# Mutating a nanobody against Bola-like protein

The target, Bola-like protein: MLRACSRSVANGSLRSALQRCYSAAVQAETEAEKNIAAKIQAGLNAQSISVADTSGGCGAMYSIQVVSEEFKGMSIVKQHQLVTKLLKEQIAEWHGFQLVTKAP

The starting nanobody, numbered sequentially along its chain: QVQLVESGGGLVQAGGSLRLSCAASGSISSFGFEGWYRQAPGKQRELVATIFGGDDTYYADSVKGRFTISRDNAKNTVYLQMNSLKPEDTAVYYCRHLGYRHGELLWYWGQGTQVTVSS

Predicted structure:
Amino acid sequence: MLRACSRSVANGSLRSALQRCYSAAVQAETEAEKNIAAKIQAGLNAQSISVADTSGGCGAMYSIQVVSEEFKGMSIVKQHQLVTKLLKEQIAEWHGFQLVTKAP
Amino acid sequence: QVQLVESGGGLVQAGGSLRLSCAASGSISSFGFEGWYRQAPGKQRELVATIFGGDDTYYADSVKGRFTISRDNAKNTVYLQMNSLKPEDTAVYYCRHLGYRHGELLWYWGQGTQVTVSS
């Protein structure tokens, strides 16, 4: 699914040169997966986000991948903590999750 | 293997205080997301307090101002200081830690410690 980022009213020709905050490539199918991806996107400048329920649709386990320039120079644990902080309420209800974070 | 050991429970008079401890042992690297839950007989387990990153805390409304969650990073231990205890605080208290296992982040739970507050 394509994401569009629109430029604000300061540029009158918006349709083809959408100014927006950097728009992530998002792979998420269910509403729960999309909600998780949206929370990550709102709190992190991500180039790519992938979210999948790996518990057969029960919402108990997720696999999450995030690519972001913001991870550059960070340890893996710190990268994971940035993402986890955005999802504290959701993660409290899960059994667990896989998390892969990368810098582009 | 991650193991969580709660301690500090017991019997206390209403208005008294207890300090619960939860030590994580084995080869766990603490991720930095811990919490305390409680379950009274015949009731669902409920959230009491959480701590993220050692200083980002949350408390259930029923315990705000009376309970304090804290963490000692050197000992990989999380604490719950419980002041002004009431009979309705009577429950089994469970700690949990988010930790790594085989490339996944999982919640690990302690076995629980009984807190009984007599009136």
């Amino acid at each position: 699914m394509l994401r569009a980022c629109s430029r604000s009213v300061a540029n009158g020709s918006l349709r083809s040169a959408l100014q927006r905050c950097y728009s992530a490539a998002v792979q998420a199918e269910t509403e729960a997966e999309k909600n998780i991806a949206a929370k990550i996107q709102a709190g992190l400048n991500a180039q790519s986000i992938s979210v999948a329920d790996t518990s057969g649709g029960c919402g108990a386990m997720y696999s999450i991948q995030v690519v972001s320039e913001e991870f550059k120079g960070m340890s893996i644990v710190k990268q994971h903590q940035l993402v986890t902080k955005l999802l504290k309420e959701q993660i409290a209800e899960w059994h667990g999750f896989q998390l892969v974070t990368k810098a582009p | 293997q991650v193991q969580l050991v709660e301690s500090g429970g017991g019997l206390v008079q209403a208005g008294g205080s207890l300090r619960l401890s939860c030590a994580a042992s084995g080869s766990i690297s603490s991720f930095g997301f811990e919490g305390w839950y409680r379950q009274a007989p015949g009731k669902q387990r409920e959230l009491v307090a959480t701590i993220f990153g050692g200083d980002d805390t949350y408390y259930a409304d029923s315990v705000k101002g009376r309970f304090t969650i804290s963490r000692d990073n050197a000992k990989n231990t999380v604490y719950l200081q419980m002041n002004s205890l009431k009979p309705e605080d009577t429950a089994v208290y469970y700690c949990r830690h988010l930790g790594y296992r085989h490339g996944e982040l999982l919640w690990y739970w302690g076995q629980g410690t009984q807190v009984t507050v007599s009136s």

Every structure and binding outcome here is a computational prediction, and none comes from an experiment.

## F52->I + L105->I

What happens with isoleucine at both position 52 in CDR2 and position 105 in CDR3? The mutant ranks lower than the starting design, which stays the baseline.

The binder's F52 lies against target helix residues Q81, T84, K85 and K88, while the smaller I52 reaches only the lysines. I105 keeps the backbone hydrogen bond to target F97 and adds contact with nearby L99, and the binder's D55 gains a salt bridge to target K85. Lost helix coverage may outweigh these gains, but neither mutation is tested alone.

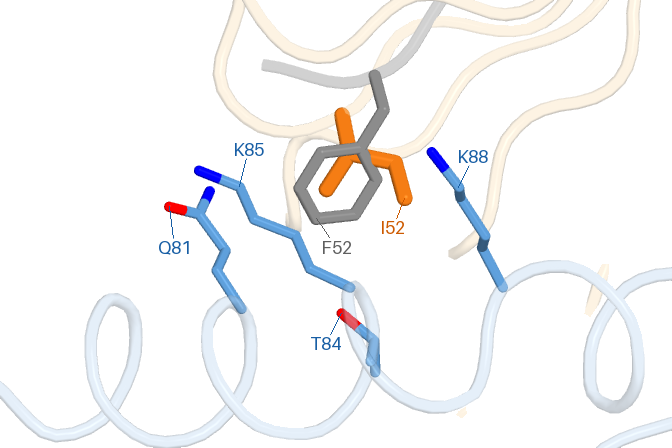
F52->I beside target Q81, T84, K85 and K88, with the old side chain in gray, the new one in orange and the target's residues in blue. Throughout, dashed lines are the polar contacts of just the one model drawn; the text counts only contacts that most of the models share.

## E104->I + L105->F

How does CDR3 fare with isoleucine at 104 and phenylalanine at 105? This mutant is expected to be a stronger binder, and both mutations join the baseline.

L105 touched only target F97. F105 keeps that backbone pairing and spans from the target's strand (F97, L99) to its helix (H80, T84). I104 merely grazes target Q98, where glutamate had rested. The binder's G103 gains a backbone hydrogen bond with target L99, while F31 loses its hydrogen bond to target Q81 and F52 loses touch with that residue. The ring's wider reach is a plausible cause, though I104 may contribute.

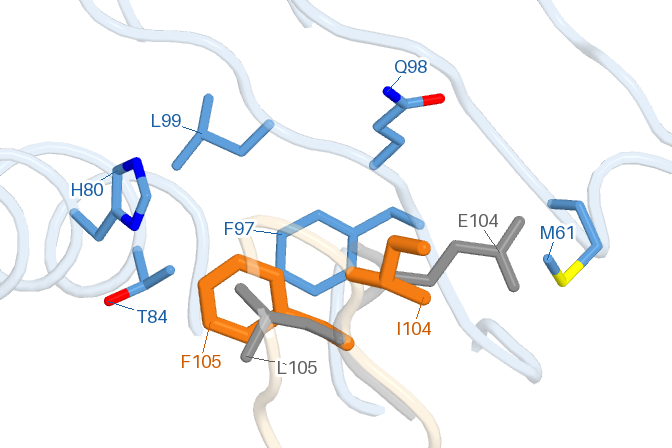
E104->I + L105->F with target M61, H80, T84, F97, Q98 and L99.

## L98->Q

What does glutamine do in place of this CDR3 leucine? It ranks far lower than the baseline.

L98 sits against the target's F97, a hydrophobic side chain meeting an aromatic ring. The mutant cannot be placed reliably on the target, so its contacts are unknown. A polar amide probably suits that greasy spot poorly.

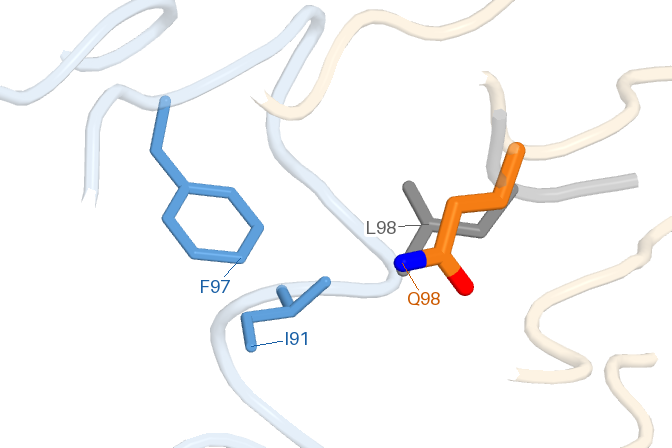
L98->Q near target I91 and F97.

## L98->V

And valine at the same position? It too is expected to be a much weaker binder, so leucine stays.

Again, no trustworthy model of the complex emerges. Valine is hydrophobic, but shorter than leucine and branched closer to the backbone, which suggests that the fit beside target F97 depends on shape as well as greasiness.

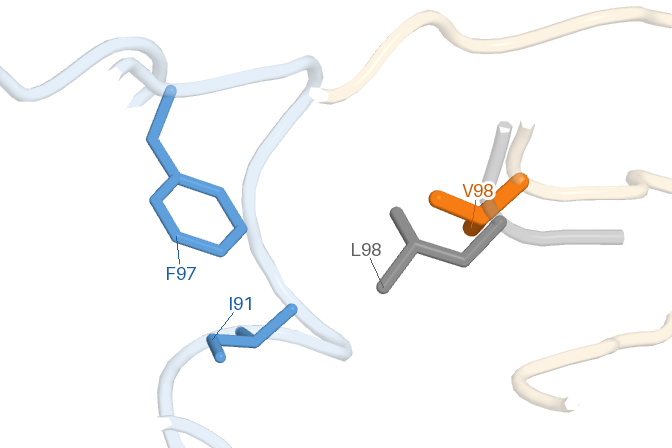
L98->V near target I91 and F97.

## F52->A + L98->V

What if alanine at CDR2 position 52 accompanies that valine? The pair ranks far lower and is dropped.

Alanine removes the ring that covered target T84, K85 and K88, and the binding geometry is once more uncertain. Since L98->V alone causes a large drop, the alanine's share cannot be judged.

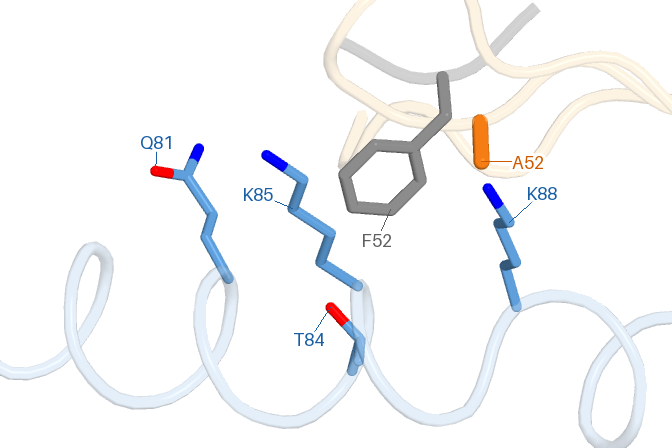
F52->A with target Q81, T84, K85 and K88.

## F52->H

How does histidine compare with phenylalanine at 52? The mutant is expected to be a weaker binder, and F52 remains.

H52 hydrogen-bonds to target T84 and the backbone of K85 and touches Q81, but gives up K88. The binder's F105 also loses target T84. Polar groups must shed water to enter an interface, so the new hydrogen bonds may not repay the lost packing.

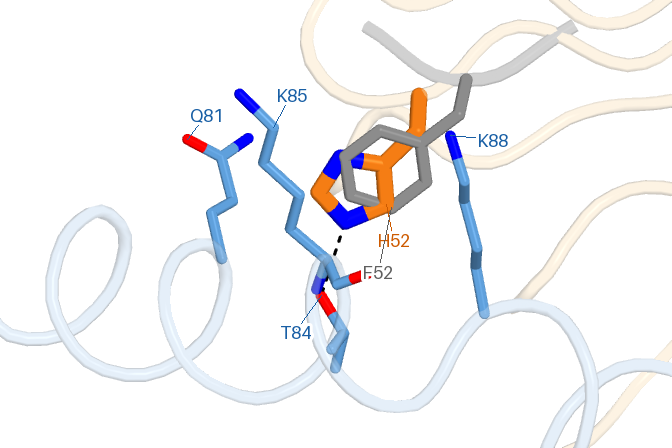
F52->H with target Q81, T84, K85 and K88.

## F105->Y

What comes of adding a hydroxyl to the CDR3 ring at 105? The ranking is about the same, and the baseline keeps phenylalanine.

Y105 holds on to target F97 and hydrogen-bonds to H80, but leaves T84 and L99. Meanwhile the binder's Y100 loses its own hydrogen bond to that histidine, and its S30 meets target V77. This looks like an even trade.

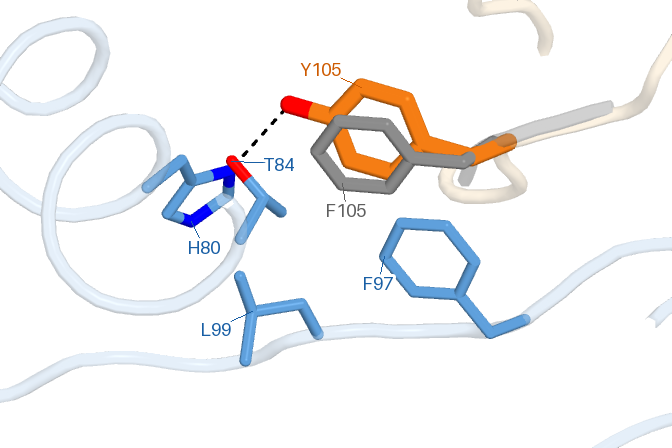
F105->Y among target H80, T84, F97 and L99.

## F33->L + L98->T

Where do leucine at CDR1 position 33 and threonine at 98 leave the design? It ranks far lower, and neither is kept.

F33 lay against target K88 and I91, whereas L33 only brushes I91. T98 has no lasting contact with the target, and the binder's R96 lets go of target A92. The smaller side chains probably leave this patch underfilled, even though the binder's W107 picks up target W94 and F97.

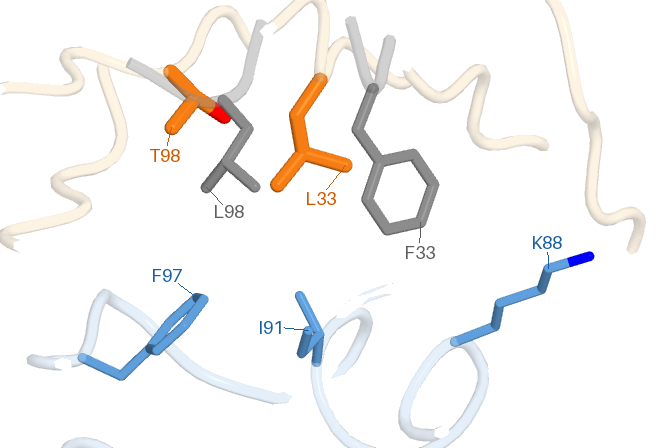
F33->L + L98->T with target K88, I91 and F97.

## D56->E

Does lengthening this acidic CDR2 side chain matter? The mutant ranks about level with the baseline, which retains D56.

Aspartate and glutamate both form a salt bridge with target K88. The flexible lysine can presumably accommodate either length.

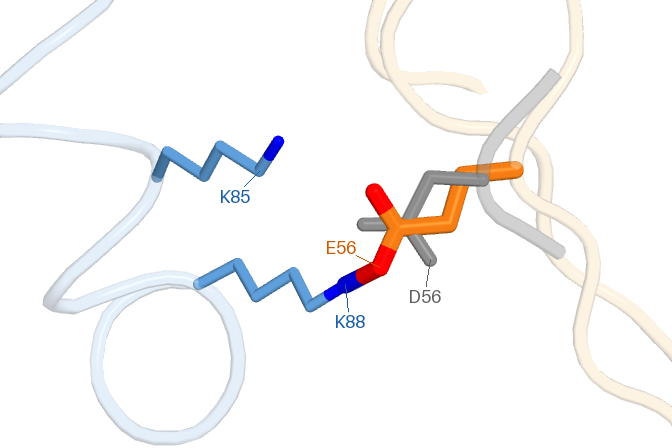
D56->E beside target K85 and K88.

## L98->F + F105->H

What about phenylalanine at 98 together with histidine at 105? The result is expected to be a much weaker binder and is set aside.

F98 extends beyond target F97 to T84 and I91. H105 hydrogen-bonds to target H80 but loses T84 and L99, and the binder's Y100 no longer bonds to H80. Crowding at 98 or poorer packing at 105 could be responsible, and this pair cannot separate them.

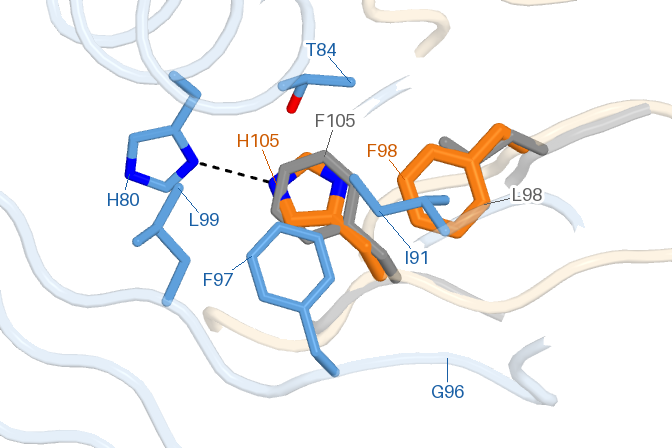
L98->F + F105->H with target H80, T84, I91, G96, F97 and L99.

## F52->Q + G103->D

How do glutamine at 52 and aspartate at CDR3 position 103 perform together? The ranking hardly moves, so the baseline stands.

Q52 trades contact with target K88 for hydrogen bonding to T84. D103 preserves glycine's backbone bond to target L99, hydrogen-bonds to Q98 and touches V100. Both mutations could be neutral, or one could offset the other.

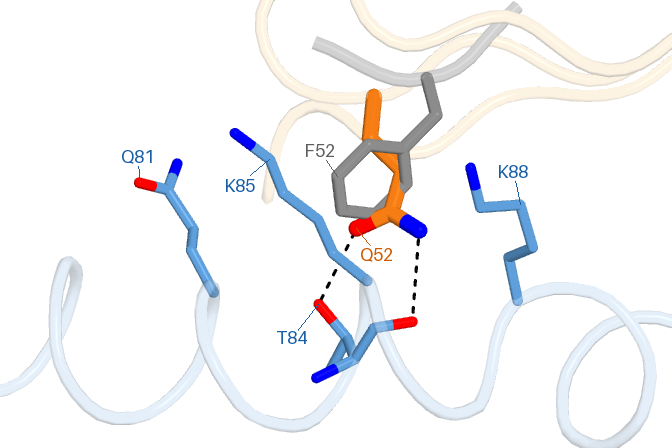
F52->Q with target Q81, T84, K85 and K88.

## F31->W

What does a larger aromatic do at CDR1 position 31? The mutant ranks higher and becomes the baseline.

W31 keeps phenylalanine's contacts with target H80, Q81 and T84, reaches along the helix to V77, and hydrogen-bonds to T84. Tryptophan offers both a broader surface and an NH donor, so it probably helps by adding a polar bond without sacrificing packing.

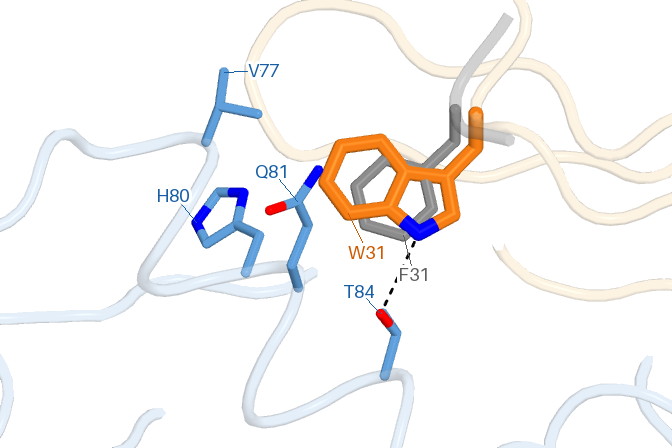
F31->W against target V77, H80, Q81 and T84.

## G53->V

What follows from giving this CDR2 glycine a side chain? The mutant is expected to bind about as well as the baseline, and glycine stays.

Neither residue engages the target consistently. The binder's neighboring F52 loses target T84, apparently at little cost.

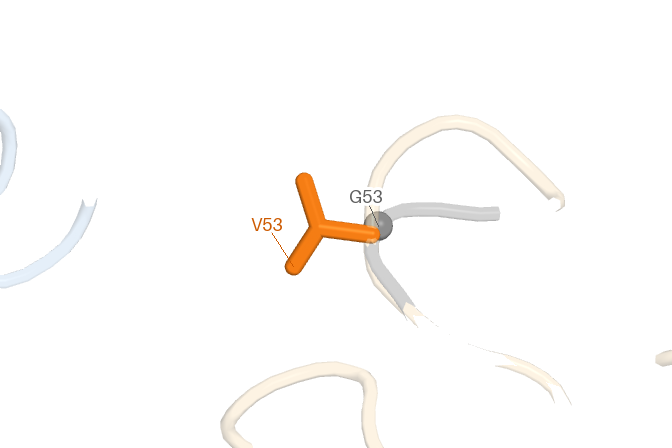
G53->V, with no target residue close enough to be drawn.

## R96->L

How does leucine fare in place of arginine at the base of CDR3? It ranks far lower, so R96 is retained.

R96 rests on target A92 and hydrogen-bonds to its backbone, while L96 makes no stable contact. Leucine lacks both arginine's length and its side-chain hydrogen-bond donors, which likely explains the drop.

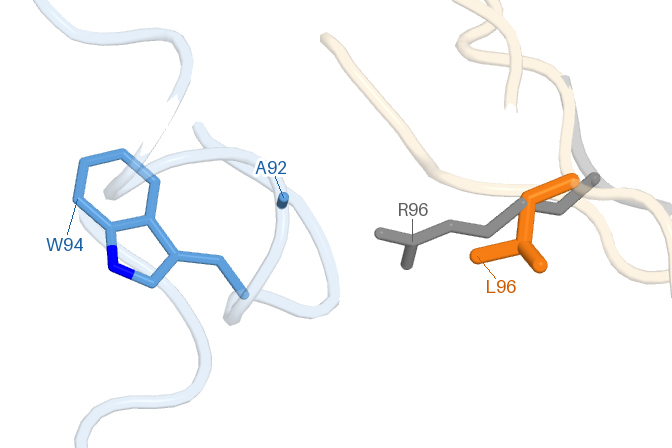
R96->L near target A92 and W94.

## L106->P

What is the effect of proline at CDR3 position 106? A much weaker binder is expected, and leucine stays.

L106 only skims target M61, H95 and G96, and proline still skims H95 and G96, so the contacts do not explain the size of the drop. Proline's constrained backbone might strain the segment that pairs with the target's strand.

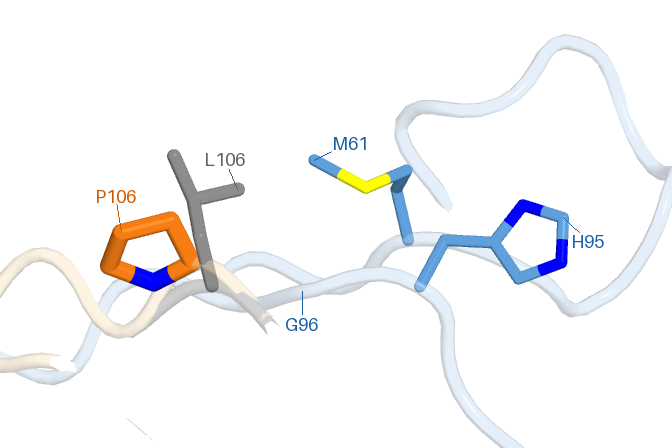
L106->P beside target M61, H95 and G96.

## F33->M + G53->V

What happens with methionine at 33 and valine at 53? This mutant ranks lower, leaving the baseline unchanged.

M33 keeps target I91 but loses K88, V53 stays clear of the target, and the binder's F52 loses target T84 and K85. Because G53->V alone is neutral, methionine is the likelier cause, perhaps because a flexible chain fills this space less well than a flat ring.

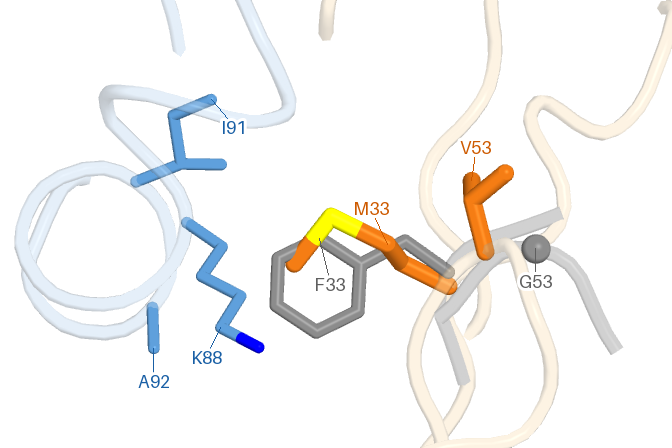
F33->M + G53->V with target K88, I91 and A92.

## F31->W + E104->I + L105->F

The best design overall carries these three mutations. It ranks far higher than the start, and its interface is predicted with confidence.

Its sequence: QVQLVESGGGLVQAGGSLRLSCAASGSISSWGFEGWYRQAPGKQRELVATIFGGDDTYYADSVKGRFTISRDNAKNTVYLQMNSLKPEDTAVYYCRHLGYRHGIFLWYWGQGTQVTVSS

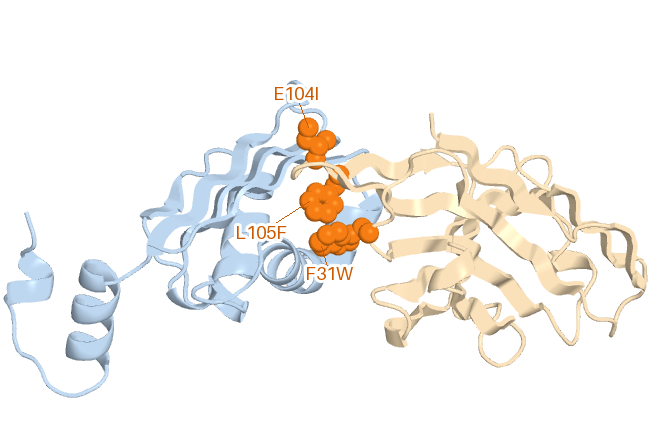
The final complex, with the target in pale blue, the binder in pale orange and the side chains that differ from the start as orange spheres.

## What this target wants from a binder

The predictions favor broad aromatic side chains against the target's helical surface. Tryptophan at binder position 31 covers target V77, H80, Q81 and T84, while phenylalanine suits 33, beside target K88 and I91. Phenylalanine also suits 52, although glutamine there ties when paired with D103. At 105, phenylalanine bridges helix and strand, and tyrosine does about as well.

Polar contacts complete the modelled interface. The binder's G103, F105 and W107 pair backbone to backbone with target L99, F97 and H95, and its Y100 bonds to target H80. Arginine is favored at 96 to reach the backbone of target A92, and either acidic residue at 56 can meet target K88.

The predictions argue against leucine at 96, proline at 106, and giving up packing merely to add hydrogen bonds. They also favor leaving the binder's L98 alone: every mutant that replaces it ranks far lower, even though it is not among the final design's main contacts.